# A nanobody against a YbaB/EbfC family protein

The target is a YbaB/EbfC family nucleoid-associated protein from Spirochaetota.

Target sequence: MFDLKKILEQANKIKAKSEQLKQTLSTIEIEGKAGGDFIIIKGLASGNITSVTISDELWNLKDKEMMQAMILGAVNNFLATQKEKIEELSREQMGDLDIPDIFNSFIK

Starting nanobody, numbered sequentially along the chain: EVQLQASGGGLVQPGGSLRLSCAASGIDLDTTVMSWYRQAPGKQREVVATITGSGKTKYQDSVEGRFTISRDMAKNTVYLQMNSLKPEDTAVYFCNAQPYFGPQTEYWGQGTQVTVSS

Folding the sequences together gives this model.
């Protein structure tokens, strides 16, 4: 017999921590770069991009394929930084959840 | 690991020539902006010549027509041919790499001294 009340309590706890994580991520500014300062993408760890900067040096090289490649590199660098921050904070906020007890509740 | 090894500096008379070399390892020149910078005593480091992964070049106005940046793709090496050298070209010259991709976005080589004096 699974304990429906205990399952609902753990689900609400997970939801509350998830909402707290989301709020925390929205306060953290991160960036992604390519070519040093050639391309800088800034945004919130929650995912909102707030600025894109292209240096005059890169612009004046007049190389469209390079520009496209560096923008792609900076976007991927941003996404990797975001992923690392989400994983770091998820461990801090979700690490005390009793996932094995929740799983055992489903089985019993 | 990325390493940039710059060489070819020295003492030369005005009007002379030098060729700088930057041997690169751990990067692909086809997807990297390679540049030569210089820094004279008491001055900020400034870009002198740049070559893109596609081979497009750009020069600082004061060196255009005298300096030529080039690459040997088989040796993964970038060169700066410096002709008609002037005393104001005296500086430490640095090789720089700015890859299009990757977690590390900029690399610097060690400087090589170029001195133009009578």
């Amino acid at each position: 017999m699974f304990d429906l009340k205990k399952i609902l309590e753990q689900a609400n706890k997970i939801k509350a921590k998830s909402e707290q994580l989301k709020q925390t991520l929205s306060t953290i500014e991160i960036e992604g770069k390519a070519g040093g300062d050639f391309i800088i993408i800034k945004g919130l760890a929650s995912g909102n991009i707030t600025s894109v900067t292209i240096s005059d040096e890169l612009w004046n090289l007049k190389d469209k394929e390079m520009m496209q490649a560096m923008i792609l590199g900076a976007v991927n660098n941003f996404l990797a930084t975001q992923k690392e921050k989400i994983e770091e904070l998820s461990r801090e906020q979700m690490g005390d959840l009793d996932i094995p007890d929740i799983f055992n509740s489903f089985i019993k | 690991e990325v390493q940039l090894q710059a060489s070819g500096g020295g003492l030369v008379q005005p009007g002379g020539s030098l060729r700088l070399s930057c041997a690169a390892s751990g990067i692909d020149l086809d997807t990297t902006v390679m540049s030569w910078y210089r820094q004279a005593p008491g001055k900020q480091r400034e870009v002198v010549a740049t070559i893109t992964g596609s081979g497009k070049t750009k020069y600082q106005d004061s060196v255009e027509g005298r300096f030529t940046i080039s690459r040997d793709m088989a040796k993964n090496t970038v060169y700066l041919q410096m002709n008609s050298l002037k005393p104001e070209d005296t500086a430490v010259y640095f090789c720089n790499a700015q890859p299009y991709f990757g977690p590390q976005t900029e690399y610097w080589g060690q400087g090589t001294q170029v001195t133009v004096s009578s």

All structures and binding changes here are computed predictions, not lab measurements.

## The CDR2 and CDR3 loops

Checked in silico, T52Y/T105S looks like a major downgrade from the starting design. In that design, binder Thr52 in CDR2 lies against target Leu61 and Met66 and hydrogen-bonds to Asp63. Binder Thr105 in CDR3 bonds to the backbone of target Gly36. The candidate has no reliable pose, so its contacts cannot explain the drop.

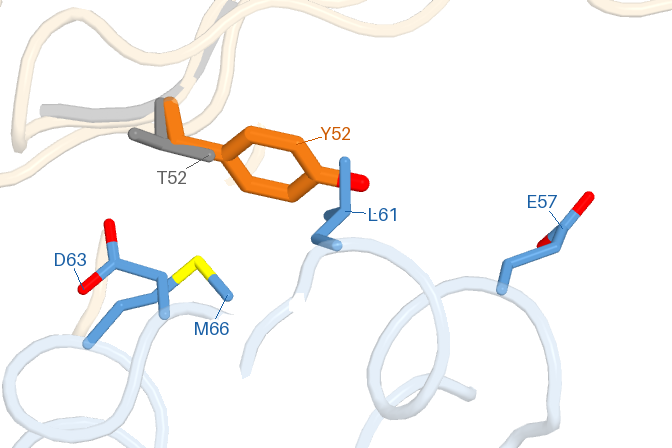
T52Y laid onto the earlier pose, with the old side chain gray, the new one orange, and target Glu57, Leu61, Asp63 and Met66 blue. Only one of the repeated predictions is pictured each time, with dashes for its possible hydrogen bonds; only those that persist from model to model count as bonds in the text.

Under Q98F/F101M/E106Y, predicted affinity falls sharply. Binder Gln98 normally hydrogen-bonds to the backbone of target Gly35, which a phenylalanine side chain cannot do, while binder Phe101 and Glu106 only graze the target. No dependable complex emerges, and the cause stays open.

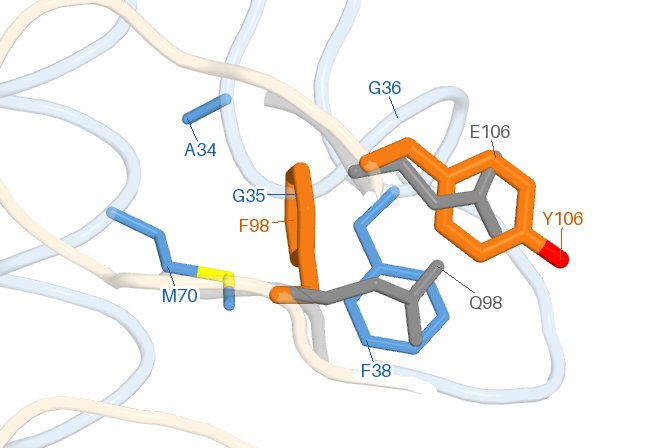
Q98F and E106Y laid onto the earlier pose, near target Gly35, Gly36 and Phe38.

The outcome of T52Y/Q98R/Y100F is a predicted gain in binding, and this candidate becomes the running best. Binder Tyr52 gives up target Asp63 but reaches Phe38 and hydrogen-bonds to Glu57, using both its ring and its hydroxyl. Binder Arg98 trades the glutamine's hydrogen bond for packing that extends to target Gly36. Binder Phe100 covers the same nonpolar helix patch as the tyrosine: target Met66, Ala69 and Met70.

Further along that helix, binder Phe101 settles onto target Leu72 and Gly73, and the backbone of binder Gly102 bonds to target Asn77. Binder Val33 and Thr50 lose some packing. No single change can take the credit, but T52Y is evidently tolerated in this company.

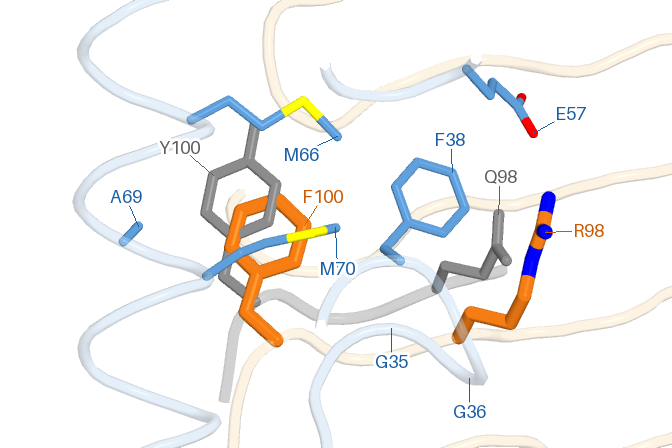
Y100F and Q98R beside target Gly35, Gly36, Phe38, Met66, Ala69 and Met70.

## The CDR3 tip and target Asn77

In silico, Y52D/G102Y looks like a steep downgrade, with no credible pose. Aspartate at binder position 52 removes the ring and may put a negative charge near target Glu57. Tyrosine at binder position 102 adds bulk where the loop meets target Asn77. Either could be responsible.

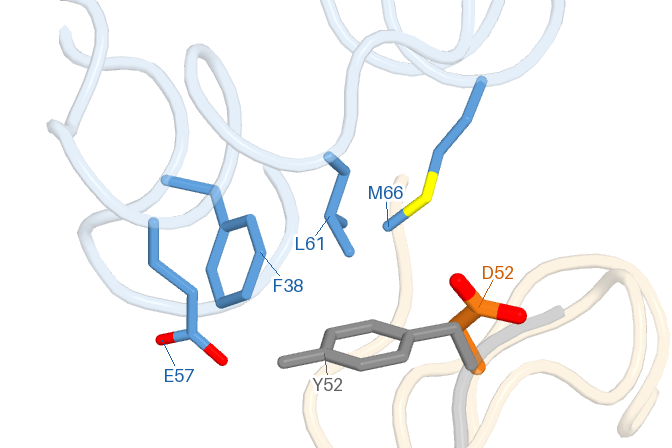
Y52D laid onto the earlier pose, among target Phe38, Glu57, Leu61 and Met66.

With S54A/G102L/P103V, modelled affinity goes down. Binder Ala54 in CDR2 brushes target Asp63, as the serine does. The backbone hydrogen bond to target Asn77 survives but passes from binder position 102 to Val103. Since the contacts change little, the cost may lie in reshaping a glycine-proline turn.

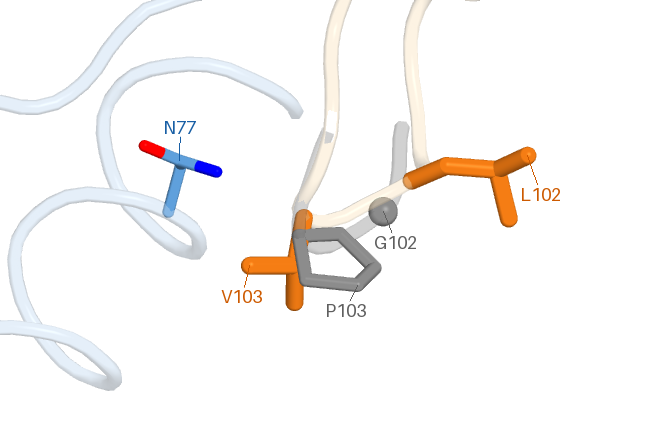
G102L and P103V next to target Asn77.

## The target strand and its glycine loop

The result of G53S/T105S is a predicted gain, and both changes join the running best. Binder Ser105 keeps the threonine's packing on target Lys33 and Ala34 and its backbone-to-backbone bond with Gly36. It also packs on that glycine and makes a further hydrogen bond to its backbone. Glycine leaves the main chain exposed, which plausibly suits a small hydroxyl-bearing partner.

Binder Ser53 only skims target Met66, which binder Tyr52 now leaves, and binder Arg98 gains a salt bridge to target Glu57. Both T52Y and T105S, unfavorable as a pair on the starting design, now sit in the running best, so context matters.

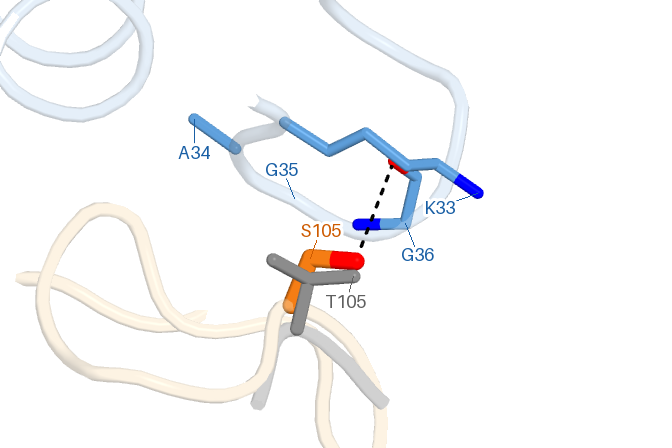
T105S against target Lys33, Ala34, Gly35 and Gly36.

Checked computationally, S53V/F101L/S105A looks like a large downgrade. Binder Ala105 keeps the packing and backbone pairing but, lacking a hydroxyl, loses the extra bond to target Gly36. Binder Leu101 reaches only target Gly73, where the broader phenylalanine also covers Ala69 and Leu72. Binder Val53 stays marginal, and Tyr52 slips off target Phe38. These losses probably add up.

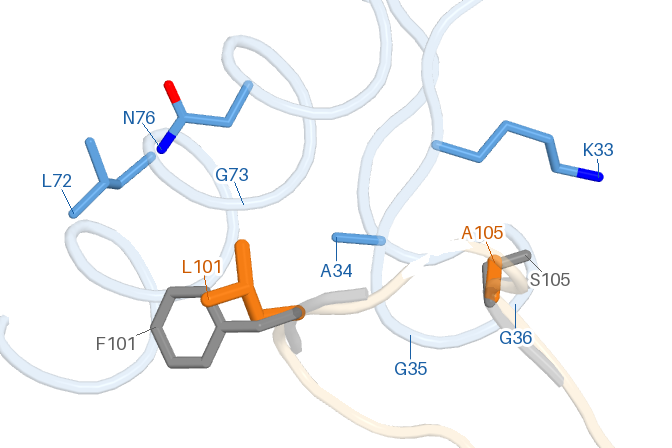
S105A and F101L with target Lys33 to Gly36, Leu72 and Gly73.

Under S53Q/P103L/S105Q, expected affinity declines, and the nanobody adopts a different pose. Binder Gln105 merely grazes target Gly35 and Gly36, without the serine's hydrogen bonds, perhaps because it is too long to sit so close. Binder Gln53 brushes target Ala69, and binder Leu103 finds no lasting contact.

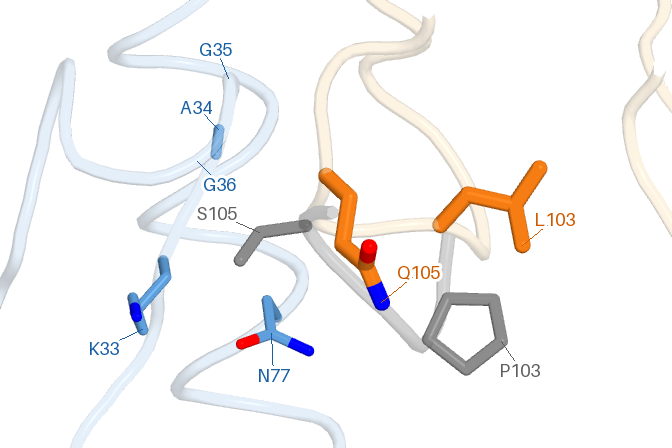
S105Q and P103L with target Lys33 to Gly36 and Asn77.

The outcome of G102P/E106G is a heavy predicted loss, with no trustworthy pose. Proline restricts the backbone and lacks an amide hydrogen, so it may disturb the bond between binder position 102 and target Asn77. Binder Glu106 has only slight contact with target Gly36, though a glycine there could loosen CDR3.

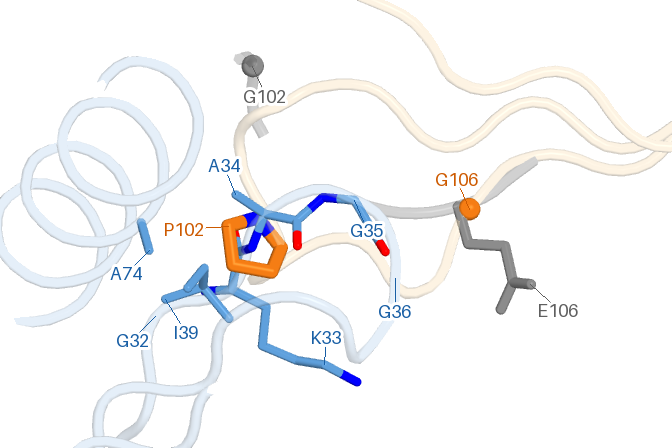
G102P and E106G laid onto the earlier pose, near target Lys33 to Gly36 and Ala74.

## CDR2 and the target's acidic residues

In silico, Y52T/S54R looks like a downgrade. Binder Arg54 forms salt bridges with target Asp63 and Glu65, but binder Thr52 reaches only Leu61 and Met66, giving up the tyrosine's hold on Phe38 and Glu57. The salt bridge of binder Arg98 also disappears, and binder Phe101 leaves target Ala69. The new charge pairs apparently do not make up for this.

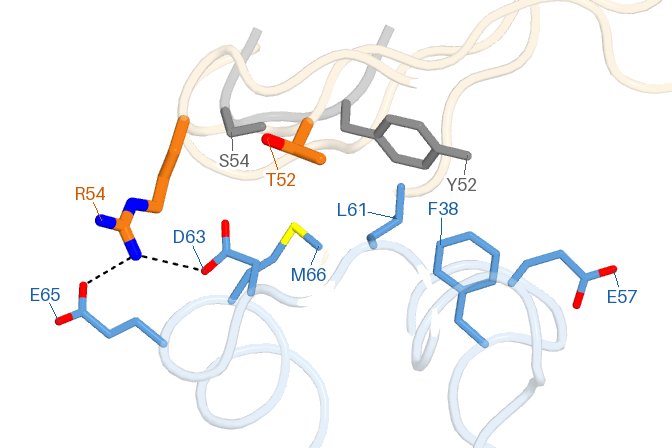
Y52T and S54R among target Phe38, Glu57, Leu61, Asp63, Glu65 and Met66.

With V33I/Y52R/S105D, predicted affinity drops steeply and the pose shifts. Binder Ile33 in CDR1 extends its packing from target Phe38 to Met66 and Met70. Binder Arg52 pairs with target Asp63 instead of bonding to Glu57, and binder Asp105 pairs with target Lys33 but loses the serine's packing and extra hydrogen bond. Binder Arg98 again parts from target Glu57. Complementary charges alone seem to be a poor guide here.

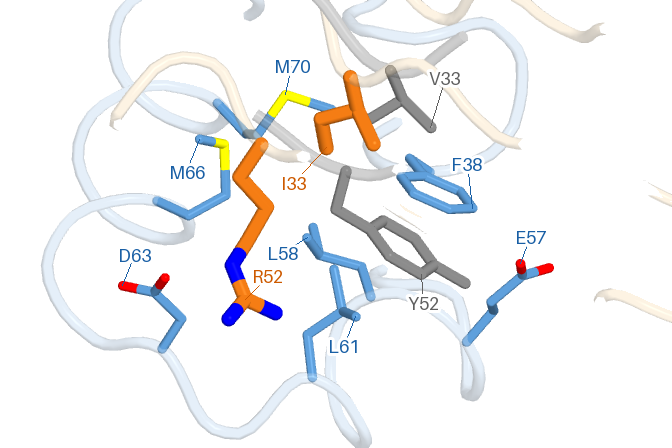
Y52R and V33I near target Phe38, Glu57, Leu61, Asp63, Met66 and Met70.

## The methionine patch on the target helix

F100I/E106H brings a large predicted loss of binding, along with a shifted pose. Binder Ile100 leaves target Met66, Ala69 and Met70, lying on Gly73 and pairing its backbone with Gly35. Binder Tyr52 swings from target Phe38 and Glu57 to Asp63, while binder His106 only brushes Glu57. A branched aliphatic side chain may be unable to span the patch as a flat ring does.

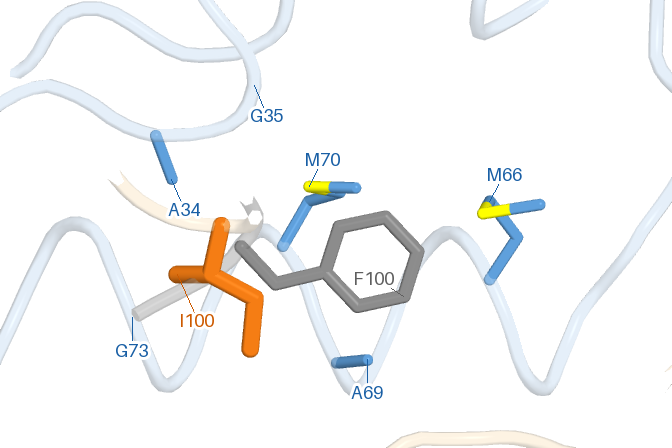
F100I with target Gly35, Met66, Ala69, Met70 and Gly73.

Checked in silico, Y52I/R98H/F100L looks like a severe downgrade. It removes the rings at binder positions 52 and 100, along with the long, positive side chain at 98 that reaches target Glu57. With no convincing pose, the effects cannot be separated.

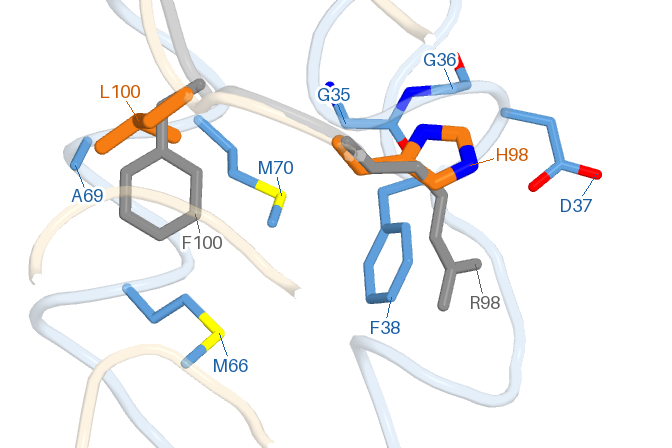
F100L and R98H laid onto the earlier pose, near target Gly35, Phe38, Met66 and Met70.

Under S53D/S54Y/F100V, modelled affinity goes down and the pose slides. Binder Val100 behaves like the isoleucine, leaving the methionines for target Gly35 and Gly73, and binder Tyr52 again turns to target Asp63. Binder Tyr54 rests on target Ala69, which binder Asp53 grazes. The same rearrangement with different accompanying changes suggests that the ring at binder position 100 helps set the pose.

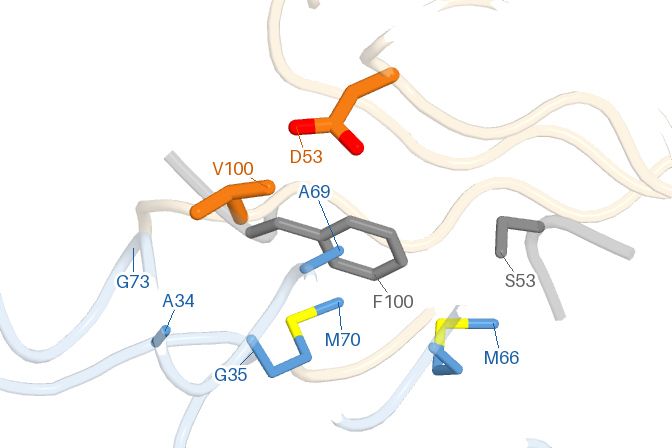
F100V and S53D with target Gly35, Met66, Ala69, Met70 and Gly73.

The outcome of Y52S/F100Y/P103D is a large predicted loss. Binder Tyr100 retains the whole methionine patch, so the trouble more likely lies elsewhere. Binder Ser52 bonds to target Asp63 and touches Met66 instead of Phe38, Glu57 and Leu61, and binder Asp103 makes no stable contact. As with threonine or arginine at 52, binder Arg98 loses its salt bridge, hinting that Tyr52 helps hold it in place.

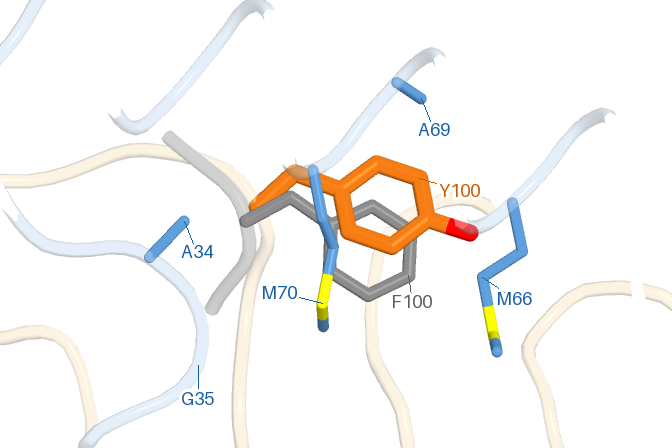
F100Y over target Met66, Ala69 and Met70.

## CDR1 and the neighboring loops

In silico, V33L/K56D/G102R looks like a major downgrade and yields no reliable pose. Binder Val33 normally rests on target Phe38, and binder Lys56 in CDR2 only skims target Leu61. Every candidate replacing binder Gly102 fares worse, which may reflect a need for flexibility there, although none changes it alone.

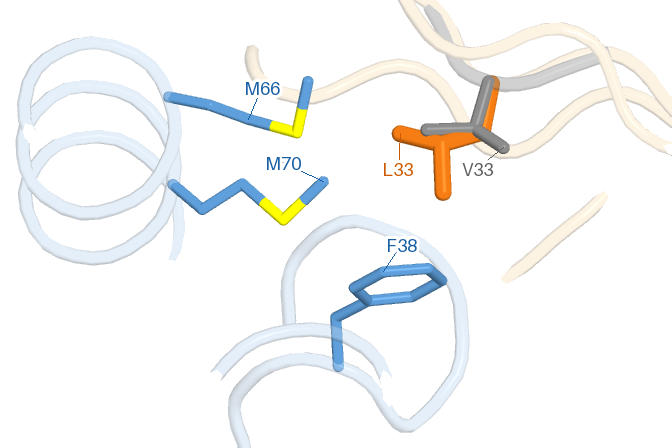
V33L laid onto the earlier pose, beside target Phe38, Met66 and Met70.

With V33I/K56N/S105D, expected affinity falls and the nanobody binds in another orientation in the model. Binder Ile33 moves from target Phe38 to Met66 and Ala69, and binder Asn56 hydrogen-bonds to target Glu65. Binder Asp105 hardly meets target Gly35 and Gly36, so the lost backbone pairing may contribute.

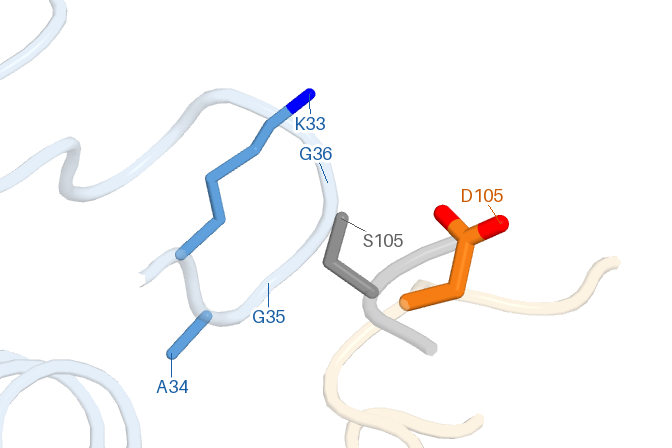
S105D with target Lys33, Ala34, Gly35 and Gly36.

F100P/S105E gives a steep predicted loss, with no dependable complex. Proline removes the ring that binder position 100 lays on the target's methionines, and glutamate puts a long, charged side chain where binder Ser105 hugs the target backbone. Both could plausibly unsettle CDR3.

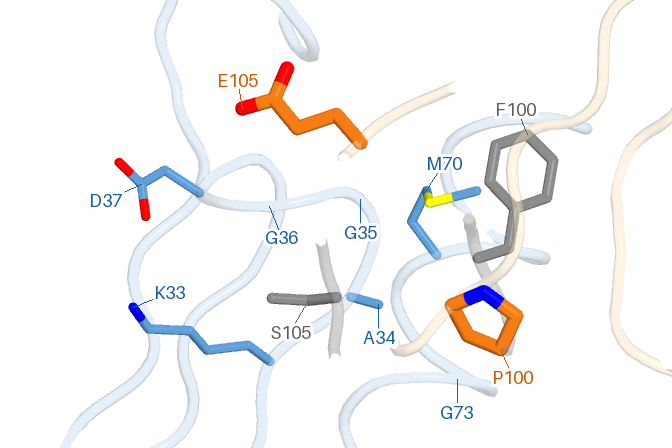
F100P and S105E laid onto the earlier pose, near target Lys33 to Asp37, Met70 and Gly73.

Checked computationally, S54P/R98A/F101D looks like a large downgrade. Binder Ala98 touches only target Gly35, losing Gly36, Phe38 and the salt bridge to Glu57. Binder Asp101 keeps target Gly73 but loses Ala69 and Leu72, nonpolar residues that are probably poor partners for a carboxylate. Binder Pro54 drops an already faint contact.

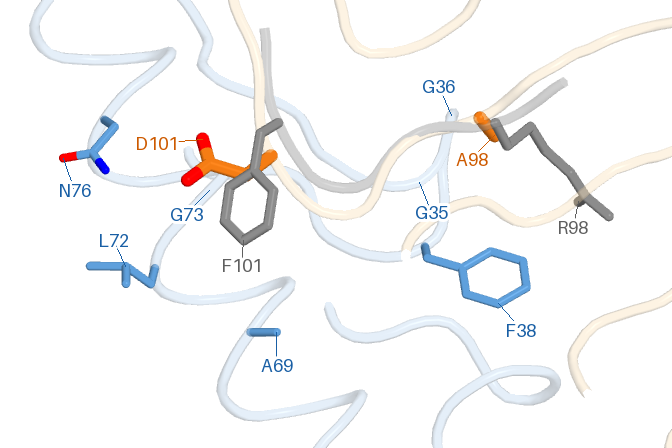
R98A and F101D with target Gly35, Gly36, Phe38, Ala69, Leu72 and Gly73.

## The whole interface

The best design overall carries T52Y/G53S/Q98R/Y100F/T105S. It is predicted to bind far better than the starting nanobody, with a confidently modelled interface.

Final sequence: EVQLQASGGGLVQPGGSLRLSCAASGIDLDTTVMSWYRQAPGKQREVVATIYSSGKTKYQDSVEGRFTISRDMAKNTVYLQMNSLKPEDTAVYFCNARPFFGPQSEYWGQGTQVTVSS

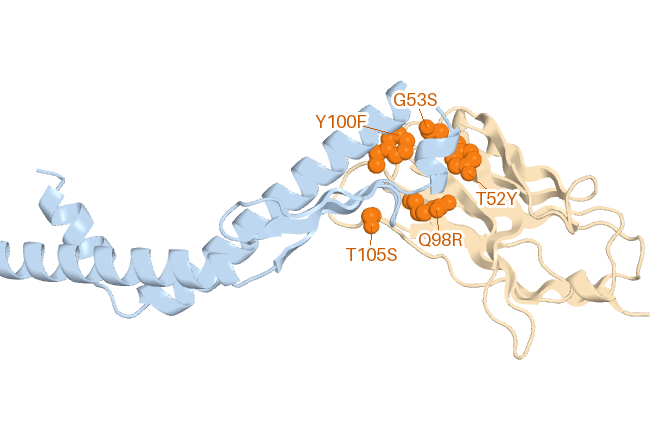
The final complex, with the target pale blue, the binder pale orange and the changed side chains as orange spheres.

The predictions favor aromatic rings along the target helix: binder Phe100 on target Met66, Ala69 and Met70, and binder Phe101 on Ala69, Leu72 and Gly73. Around target Phe38 they favor binder Val33, Tyr52 and Arg98. The tyrosine offers a ring and a hydroxyl, the arginine reach and positive charge, and both engage target Glu57.

Backbone hydrogen bonds complete the site, from binder Pro99 to target Gly35, binder Gly102 to target Asn77, and binder Ser105 to target Gly36. These favor keeping the CDR3 turn intact and a small hydroxyl side chain at binder position 105.

The predictions disfavor replacing the binder's rings at 52, 100 or 101 with nonaromatic residues, shortening Arg98, substituting Gly102, or putting long or acidic side chains at 105. They also disfavor trading the target Glu57 contacts for salt bridges to Asp63, Glu65 or Lys33. Because every candidate combines changes, each single-position preference remains an inference.